Nanobody edits against a Streptomyces carboxymuconolactone decarboxylase family protein

Target sequence: MTSSDGGGERPADTLPGYRTAQDVAGEEAVQRFVDALGPVGGHVADLVIEVVFGKLHGRPGMSHTEREIITLAVLAALGGAEEQLTMHLCISHRLGISPAKVIEVFAHTGAYAGFPRAVNAVETAKRFYGDLGMLPLEQQQH

Starting nanobody, numbered sequentially along the chain: EVQLVESGGGVVQPGGSLRLSCVASRISSSDYLIAWYRQTPGNQRDWLATIIPGDKTNYADSVKGRFTVSRDNAKNTVYLQMNSLRPEDTALYYCRDLMFSYWGQGTLVTVSS

In silico complex, binder last:
């Protein structure tokens, strides 16, 4: 088994889940994710695409938006994953999850995983929304 | 390796114009989020402007009306057009890919008589 070349085309775009990953994260984001890992971790990129997007996001009963909310909460709770949290804030914005809802996700996470992690996640969100020019956030709150 | 390269900095008189470029090698898409920042000595990097998928743009109040962000997807380039430059615009200017948190090396803009 010396052949891994199916013709020199973009093999990642034939993976189960590739289209779903594009729908969730954006076409360029998926290509850049694949390219970034390709030299060393191409197999890891394939697993993410196939498992996360091909199997999990493809299942009925939970929307892409709901799954992304879970991902945000898990990353906030883990801590130390600020680059991944920022990537998923980008995805949440693409999916139309409001900044107010994102802040509620982190506030809720704090009750179960500790408020230092939640505060760090809110600070990451503040930087992200600031870098989008969205601060101050919604000013018509009661 | 993916890198962001800023260019177009230089010395210009007050009231003048410059166009900065941010080139991302091996990227060809309108999906990326690119933001421009500047930094003066002793200060944090200040956000200036961001271009979002769909060519939506947002600007800091300090540069709104004077600076414009645009992109040329055929050249994988995002531009910062700076008009009506003032001495306080003197800074090191950076572009950043927000999704993957890549920074360029910066390009120096000096506005002086």

All structures and binding outcomes here are computational estimates, and none was measured.

Mutant 1 had phenylalanine in place of Pro53 in CDR2 and glutamate in place of Tyr102 in CDR3. The proline had no stable contact, and the tyrosine grazed target Arg32 and Ala36. Predicted binding was improved, and this became the parent sequence. Phe53 packed against target His93 and Arg94, while Glu102 formed a salt bridge with target Arg32. Either the added surface or the charge pairing could have helped.

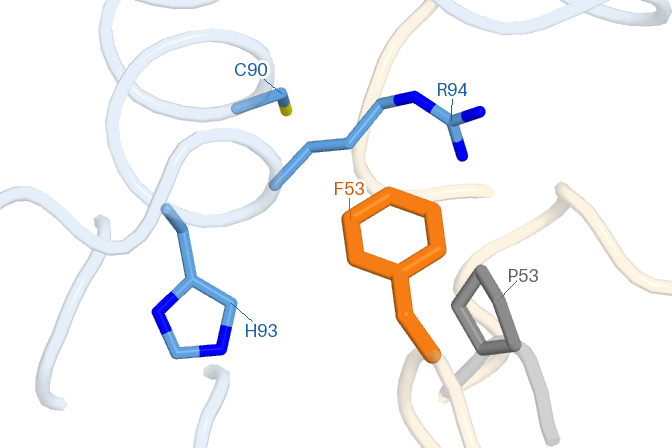
Phenylalanine (orange) in place of Pro53 (gray), with target Cys90, His93 and Arg94 (blue). These views use one predicted model apiece and draw its polar contacts as dashes; the description keeps to bonds found in a majority of the models.

Mutant 2 put tyrosine in place of Phe53, which lay against target His93 and Arg94, and isoleucine in place of CDR3's Leu98, which touched target Asp131. The pair was expected to enhance affinity and was carried forward. Tyr53 kept the same partners, while Ile98 also reached target Phe128, possibly because its branching fitted that hydrophobic surface better.

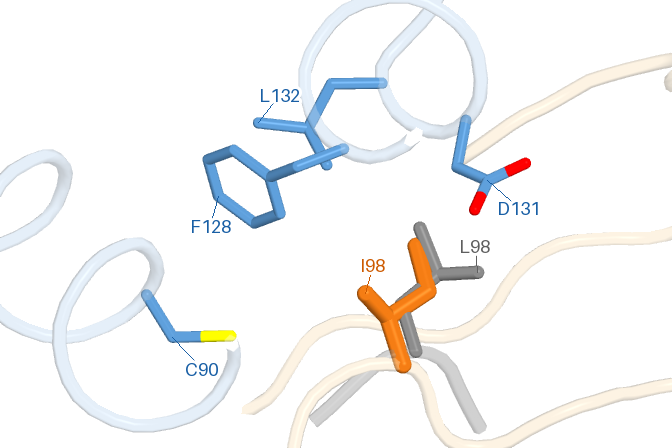
Isoleucine in place of Leu98, with target Cys90, Phe128, Asp131 and Leu132.

Mutant 3 had leucine in place of Tyr53, removing the ring from target His93 and Arg94, and tyrosine in place of Phe100, a CDR3 residue contacting target Ala29, Arg32, Phe33 and Met87. Predicted binding was reduced, so the parent sequence stood. Leu53 retained only Arg94, Tyr100 retained only Arg32, and binder Glu102 lost its salt bridge. The added hydroxyl may have suited that largely nonpolar patch poorly.

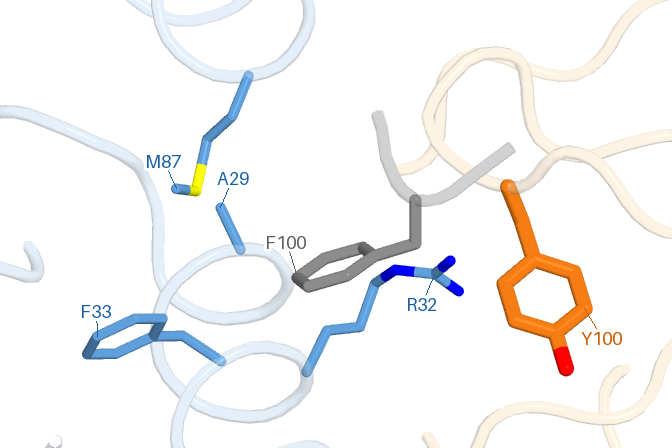
Tyrosine in place of Phe100, with target Ala29, Arg32, Phe33 and Met87.

Mutant 4 combined threonine in place of Ser29, a CDR1 residue brushing target Glu28, with phenylalanine in place of Tyr53 and tyrosine in place of Phe100, whose contacts were as above. These edits were expected to reduce affinity and were dropped. Thr29 remained peripheral and Phe53 added target Cys90, but Tyr100 again touched only target Arg32, making it the likeliest cause.

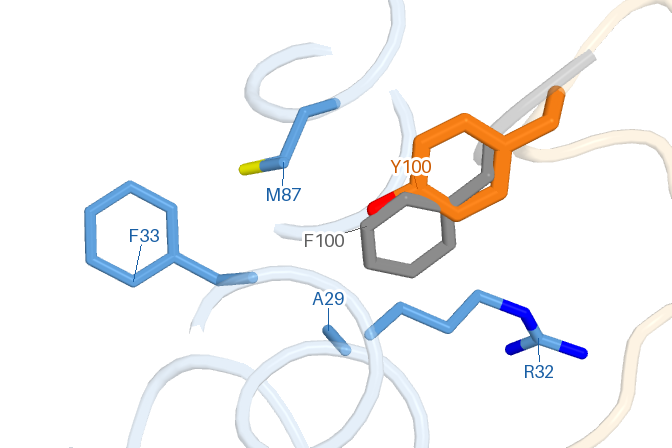
Tyrosine in place of Phe100, beside target Ala29, Arg32, Phe33 and Met87.

Mutant 5 had leucine in place of Ile52, which lightly touched target His93 and Leu132 from CDR2, and aspartate in place of Ile98, which rested on target Phe128 and Asp131. Predicted binding was sharply reduced, and both edits were discarded. No reliable complex emerged, but a carboxylate beside target Asp131 would plausibly bring repulsion while sacrificing hydrophobic packing.

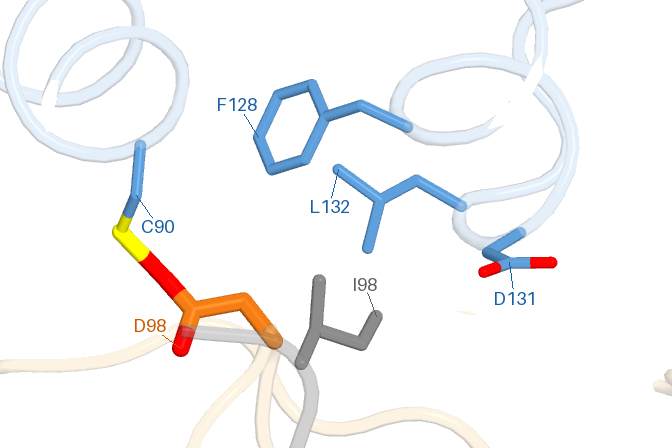
Aspartate in place of Ile98, with target Phe128, Asp131 and Leu132.

Mutant 6 placed methionine at CDR1's Ile34, which had no lasting target contact, and leucine in place of Tyr53, the partner of target His93 and Arg94. Predicted binding was essentially unchanged, and the parent sequence remained. Met34 made no contact either. Leu53 lost His93, while binder Asp31 gained a salt bridge to target Arg94. This tolerance of leucine pointed further toward Tyr100 as the problem in mutant 3.

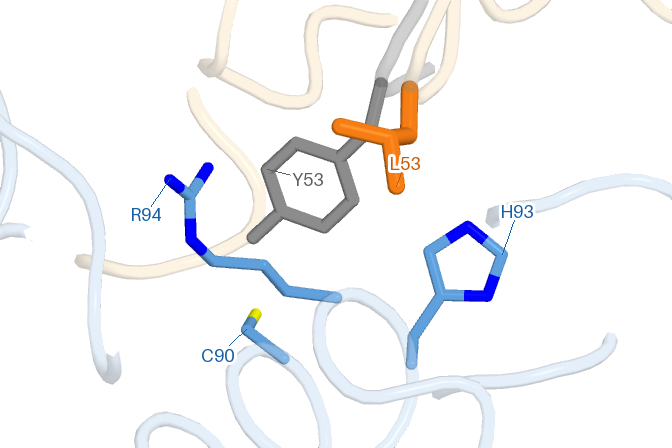
Leucine in place of Tyr53, with target Cys90, His93 and Arg94.

Mutant 7 had valine in place of Leu33 in CDR1 and glutamine in place of Met99 in CDR3. The leucine contacted target Cys90, Phe128 and Leu132, and the methionine target Ala29, Met87 and Cys90. Predicted binding fell, and neither edit was kept. Val33 only grazed Leu132, and Gln99 lost Ala29. Shortening one side chain and making the other polar probably weakened the hydrophobic center of the interface.

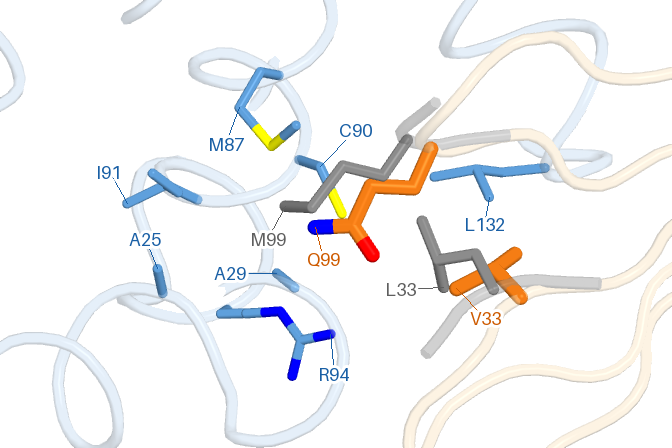
Glutamine in place of Met99 and valine in place of Leu33, with target Ala29, Met87, Cys90 and Leu132.

Mutant 8 introduced tyrosine in place of Arg26, histidine in place of Tyr53 and leucine in place of Phe100. The CDR1 arginine had formed a salt bridge with target Asp35, and the two rings had covered the target's His93 and Met87 patches, respectively. The combination was expected to reduce affinity and was set aside. Tyr26 and His53 made no stable contacts, and Leu100 touched only target Arg32. With losses at every edited site, the cause could not be singled out.

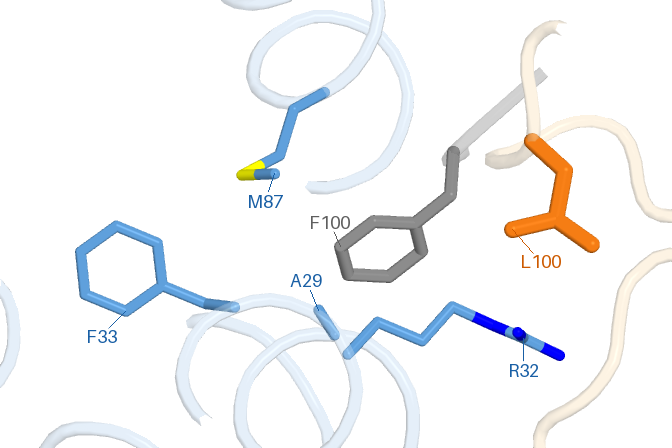
Leucine in place of Phe100, with target Ala29, Arg32, Phe33 and Met87.

Mutant 9 had glutamine in place of Thr50 and leucine in place of Phe100. The CDR2 threonine hydrogen-bonded to the backbone of target Asp131 and touched Leu132, while the phenylalanine occupied the target's Met87 patch. Predicted binding dropped steeply, leaving the parent sequence in place. The nanobody could not be positioned reliably. Since Leu100 had still allowed a pose in mutant 8, the longer Gln50 may have crowded the target backbone.

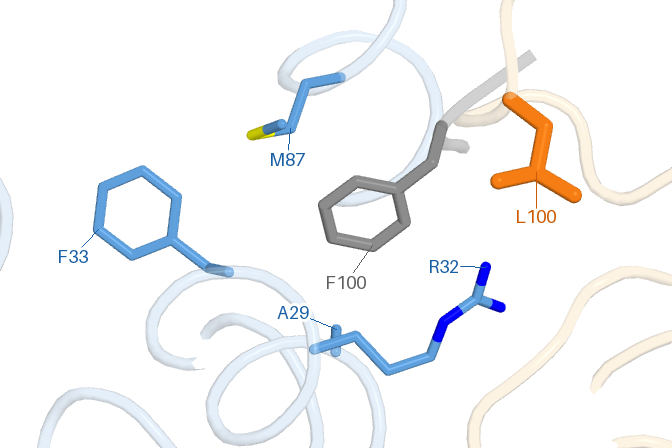
Leucine in place of Phe100, overlaid on the parent's pose, with target Ala29, Arg32, Phe33 and Met87.

Mutant 10 had leucine in place of Ile52, asparagine in place of Asp97 and glycine in place of Ser101. Ile52 skimmed target His93 and Leu132; in CDR3, Asp97 paired with target Arg32 and Ser101 had no steady partner. Predicted binding was improved, making this the parent sequence. Leu52 packed on target Leu132, Asn97 hydrogen-bonded to target Glu28, and Gly101 stayed out of contact. Better packing and less negative charge near Glu28 may have outweighed the loss of the salt bridges from binder positions 97 and 102 and of Phe100's contact with target Met87. Leu52's presence here also implicated Asp98 in mutant 5.

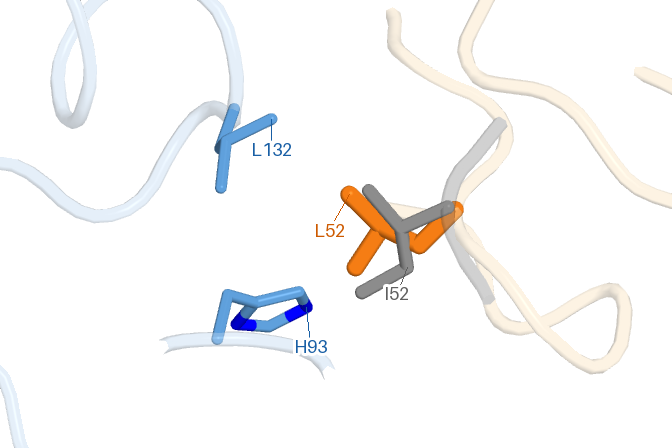
Leucine in place of Ile52, with target His93 and Leu132.

Mutant 11 put leucine in place of Ser29, which touched target Glu27 and Glu28, and valine in place of CDR2's Asn58, which hydrogen-bonded to the backbone of target Leu132 and touched Gly133. The edits were expected to reduce affinity greatly and were not retained. The pose shifted, and Leu29 lost contact. Val58 packed on Leu132 and Gly133, but its side chain could not hydrogen-bond, which may have loosened an anchor.

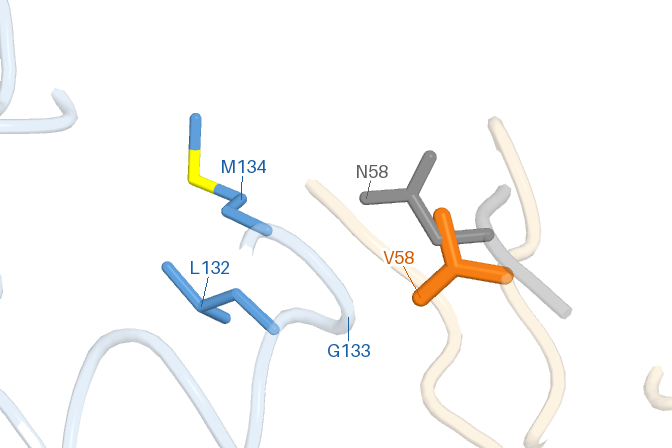
Valine in place of Asn58, with target Leu132, Gly133 and Met134.

Mutant 12 changed CDR1, with glutamate in place of Arg26, lysine in place of Ser28 and isoleucine in place of Leu33. The first two made backbone hydrogen bonds with target Gln31, as did the serine's side chain, and Leu33 touched target Cys90. Predicted binding was about the same, so the parent sequence was kept. The backbone bonds survived, which probably explained the tolerance of charge changes, and Ile33 traded Cys90 for target Leu132.

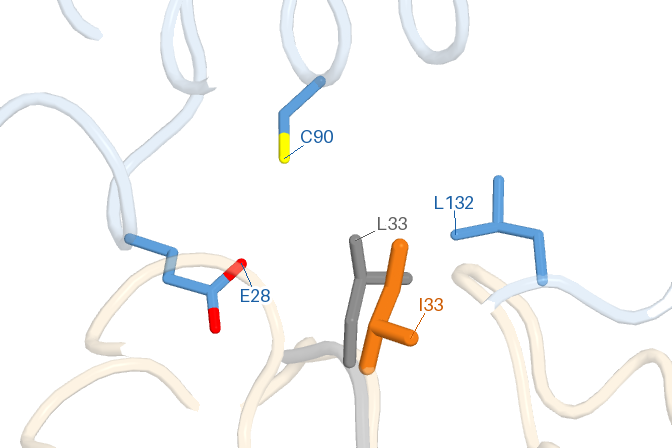
Isoleucine in place of Leu33, with target Glu28, Cys90 and Leu132.

Mutant 13 had glycine in place of Tyr32, which lay against target Glu28 from CDR1, and lysine in place of Arg96, CDR3's salt-bridge partner for target Asp131. Predicted binding was improved, and this became the parent sequence. Lys96 kept the bridge and added packing on Asp131. Gly32 hardly reached Glu28, but binder Val2 and Ile27 now contacted target Arg32. A closer lysine fit or a resettled CDR1 could have been responsible.

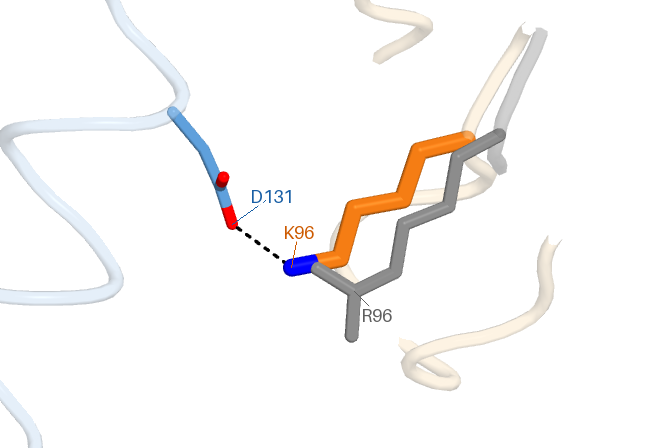
Lysine in place of Arg96, with target Asp131.

Mutant 14 had methionine in place of Ile27, which touched target Arg32, and proline in place of Asp31. This CDR1 aspartate contacted target Gly26, hydrogen-bonded to the backbone of Glu27 and Glu28 while sitting near their like charges, and paired with Arg94. Predicted binding was unchanged, and the edits were not adopted. Met27 added target Glu28 and Gln31, whereas Pro31 only brushed Glu28, so gains and losses may have canceled.

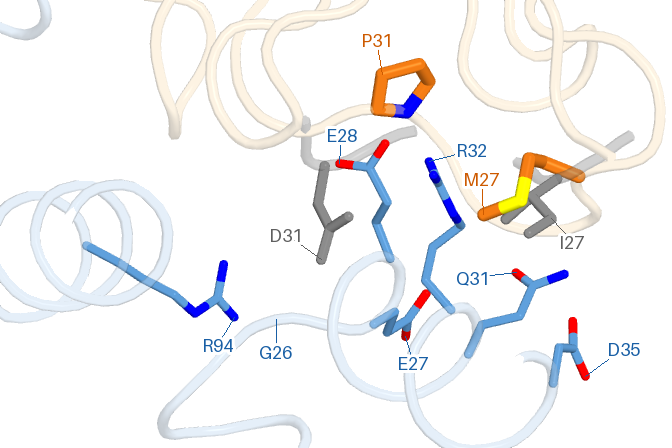
Methionine in place of Ile27 and proline in place of Asp31, with target Glu27, Glu28, Gln31, Arg32 and Arg94.

Mutant 15 put threonine in place of Ile27 and glycine in place of Asp31, starting from the same contacts. Expected affinity held level, and the parent sequence stayed. Neither new residue kept a stable contact. Both positions therefore seemed dispensable, perhaps because Asp31's favorable bonds had been offset by repulsion.

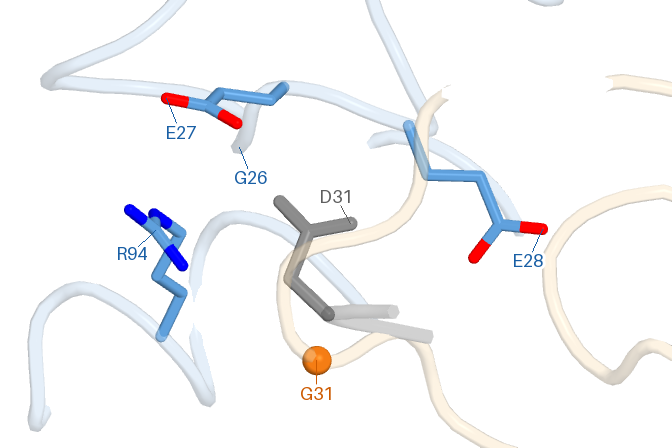
Glycine in place of Asp31, with target Gly26, Glu27, Glu28 and Arg94.

Mutant 16 had aspartate in place of Ser28, which grazed target Glu28, and tyrosine in place of Asn58, which bonded to the backbone of target Leu132. Predicted binding was reduced, and both were dropped. Asp28 only skimmed target Ala36. Tyr58 hydrogen-bonded to target His93 and packed on Leu132, but the backbone bond was gone and binder Leu33 and Tyr53 lost packing. As in mutant 11, new contacts apparently did not replace the asparagine's role.

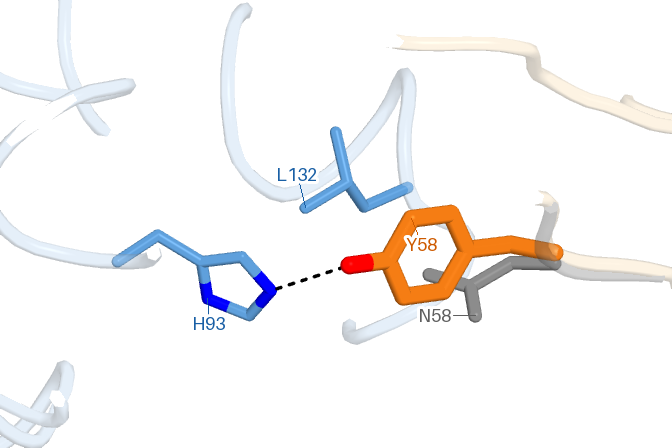
Tyrosine in place of Asn58, the parent overlaid on the new pose, with target His93 and Leu132.

Mutant 17 had valine in place of Thr50, which bonded to the backbone of target Asp131 and touched Leu132, and lysine in place of Tyr53, which covered target His93 and Arg94. The pair was expected to reduce affinity and was not kept. Val50 preserved the packing but lacked the bonding hydroxyl, and Lys53 scarcely reached Arg94. Either the missing bond or a positive charge near that arginine could have been costly.

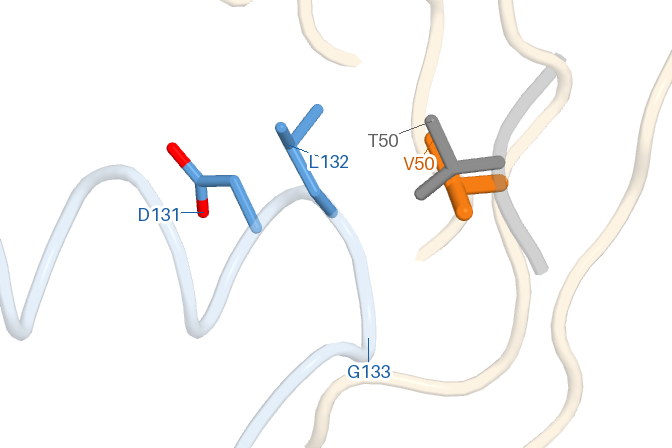
Valine in place of Thr50, with target Asp131, Leu132 and Gly133.

The best design was mutant 13, with predicted binding far above the start and a confidently modeled interface. It carried Gly32, Leu52, Tyr53, Lys96, Asn97, Ile98, Gly101 and Glu102.

Final sequence: EVQLVESGGGVVQPGGSLRLSCVASRISSSDGLIAWYRQTPGNQRDWLATILYGDKTNYADSVKGRFTVSRDNAKNTVYLQMNSLRPEDTALYYCKNIMFGEWGQGTLVTVSS

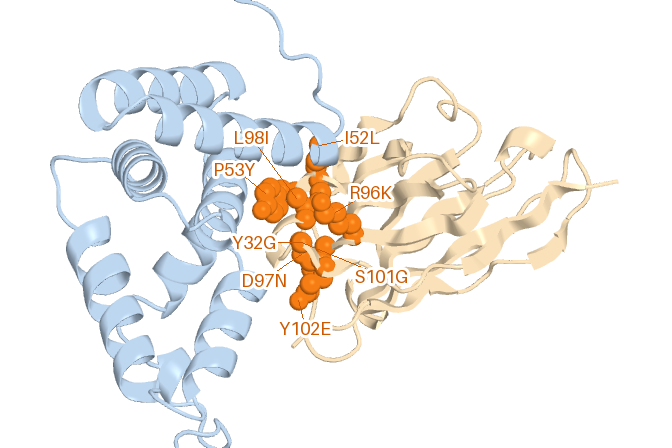
The final complex, with the target pale blue, the binder pale orange and side chains differing from the start as orange spheres.

The predictions favored precise polar contacts around target Asp131 and Leu132: a positive side chain at binder position 96, backbone hydrogen bonds from Thr50 and Asn58, and support from framework Tyr37 and Trp47, which were never varied. They favored hydrophobic side chains at binder positions 33, 52, 98 and 99 against target Met87, Cys90, Phe128 and Leu132. Target Arg32 was best met by binder Phe100 and Glu102, and target His93 and Arg94 by tyrosine at position 53, although leucine was tolerated. Binder positions 26, 27 and 31 appeared permissive. Because edits came in groups, individual effects remain inferred, but the predictions argued against an acid at 98, shortening 33 while making 99 polar, and replacing Thr50, Asn58 or Phe100.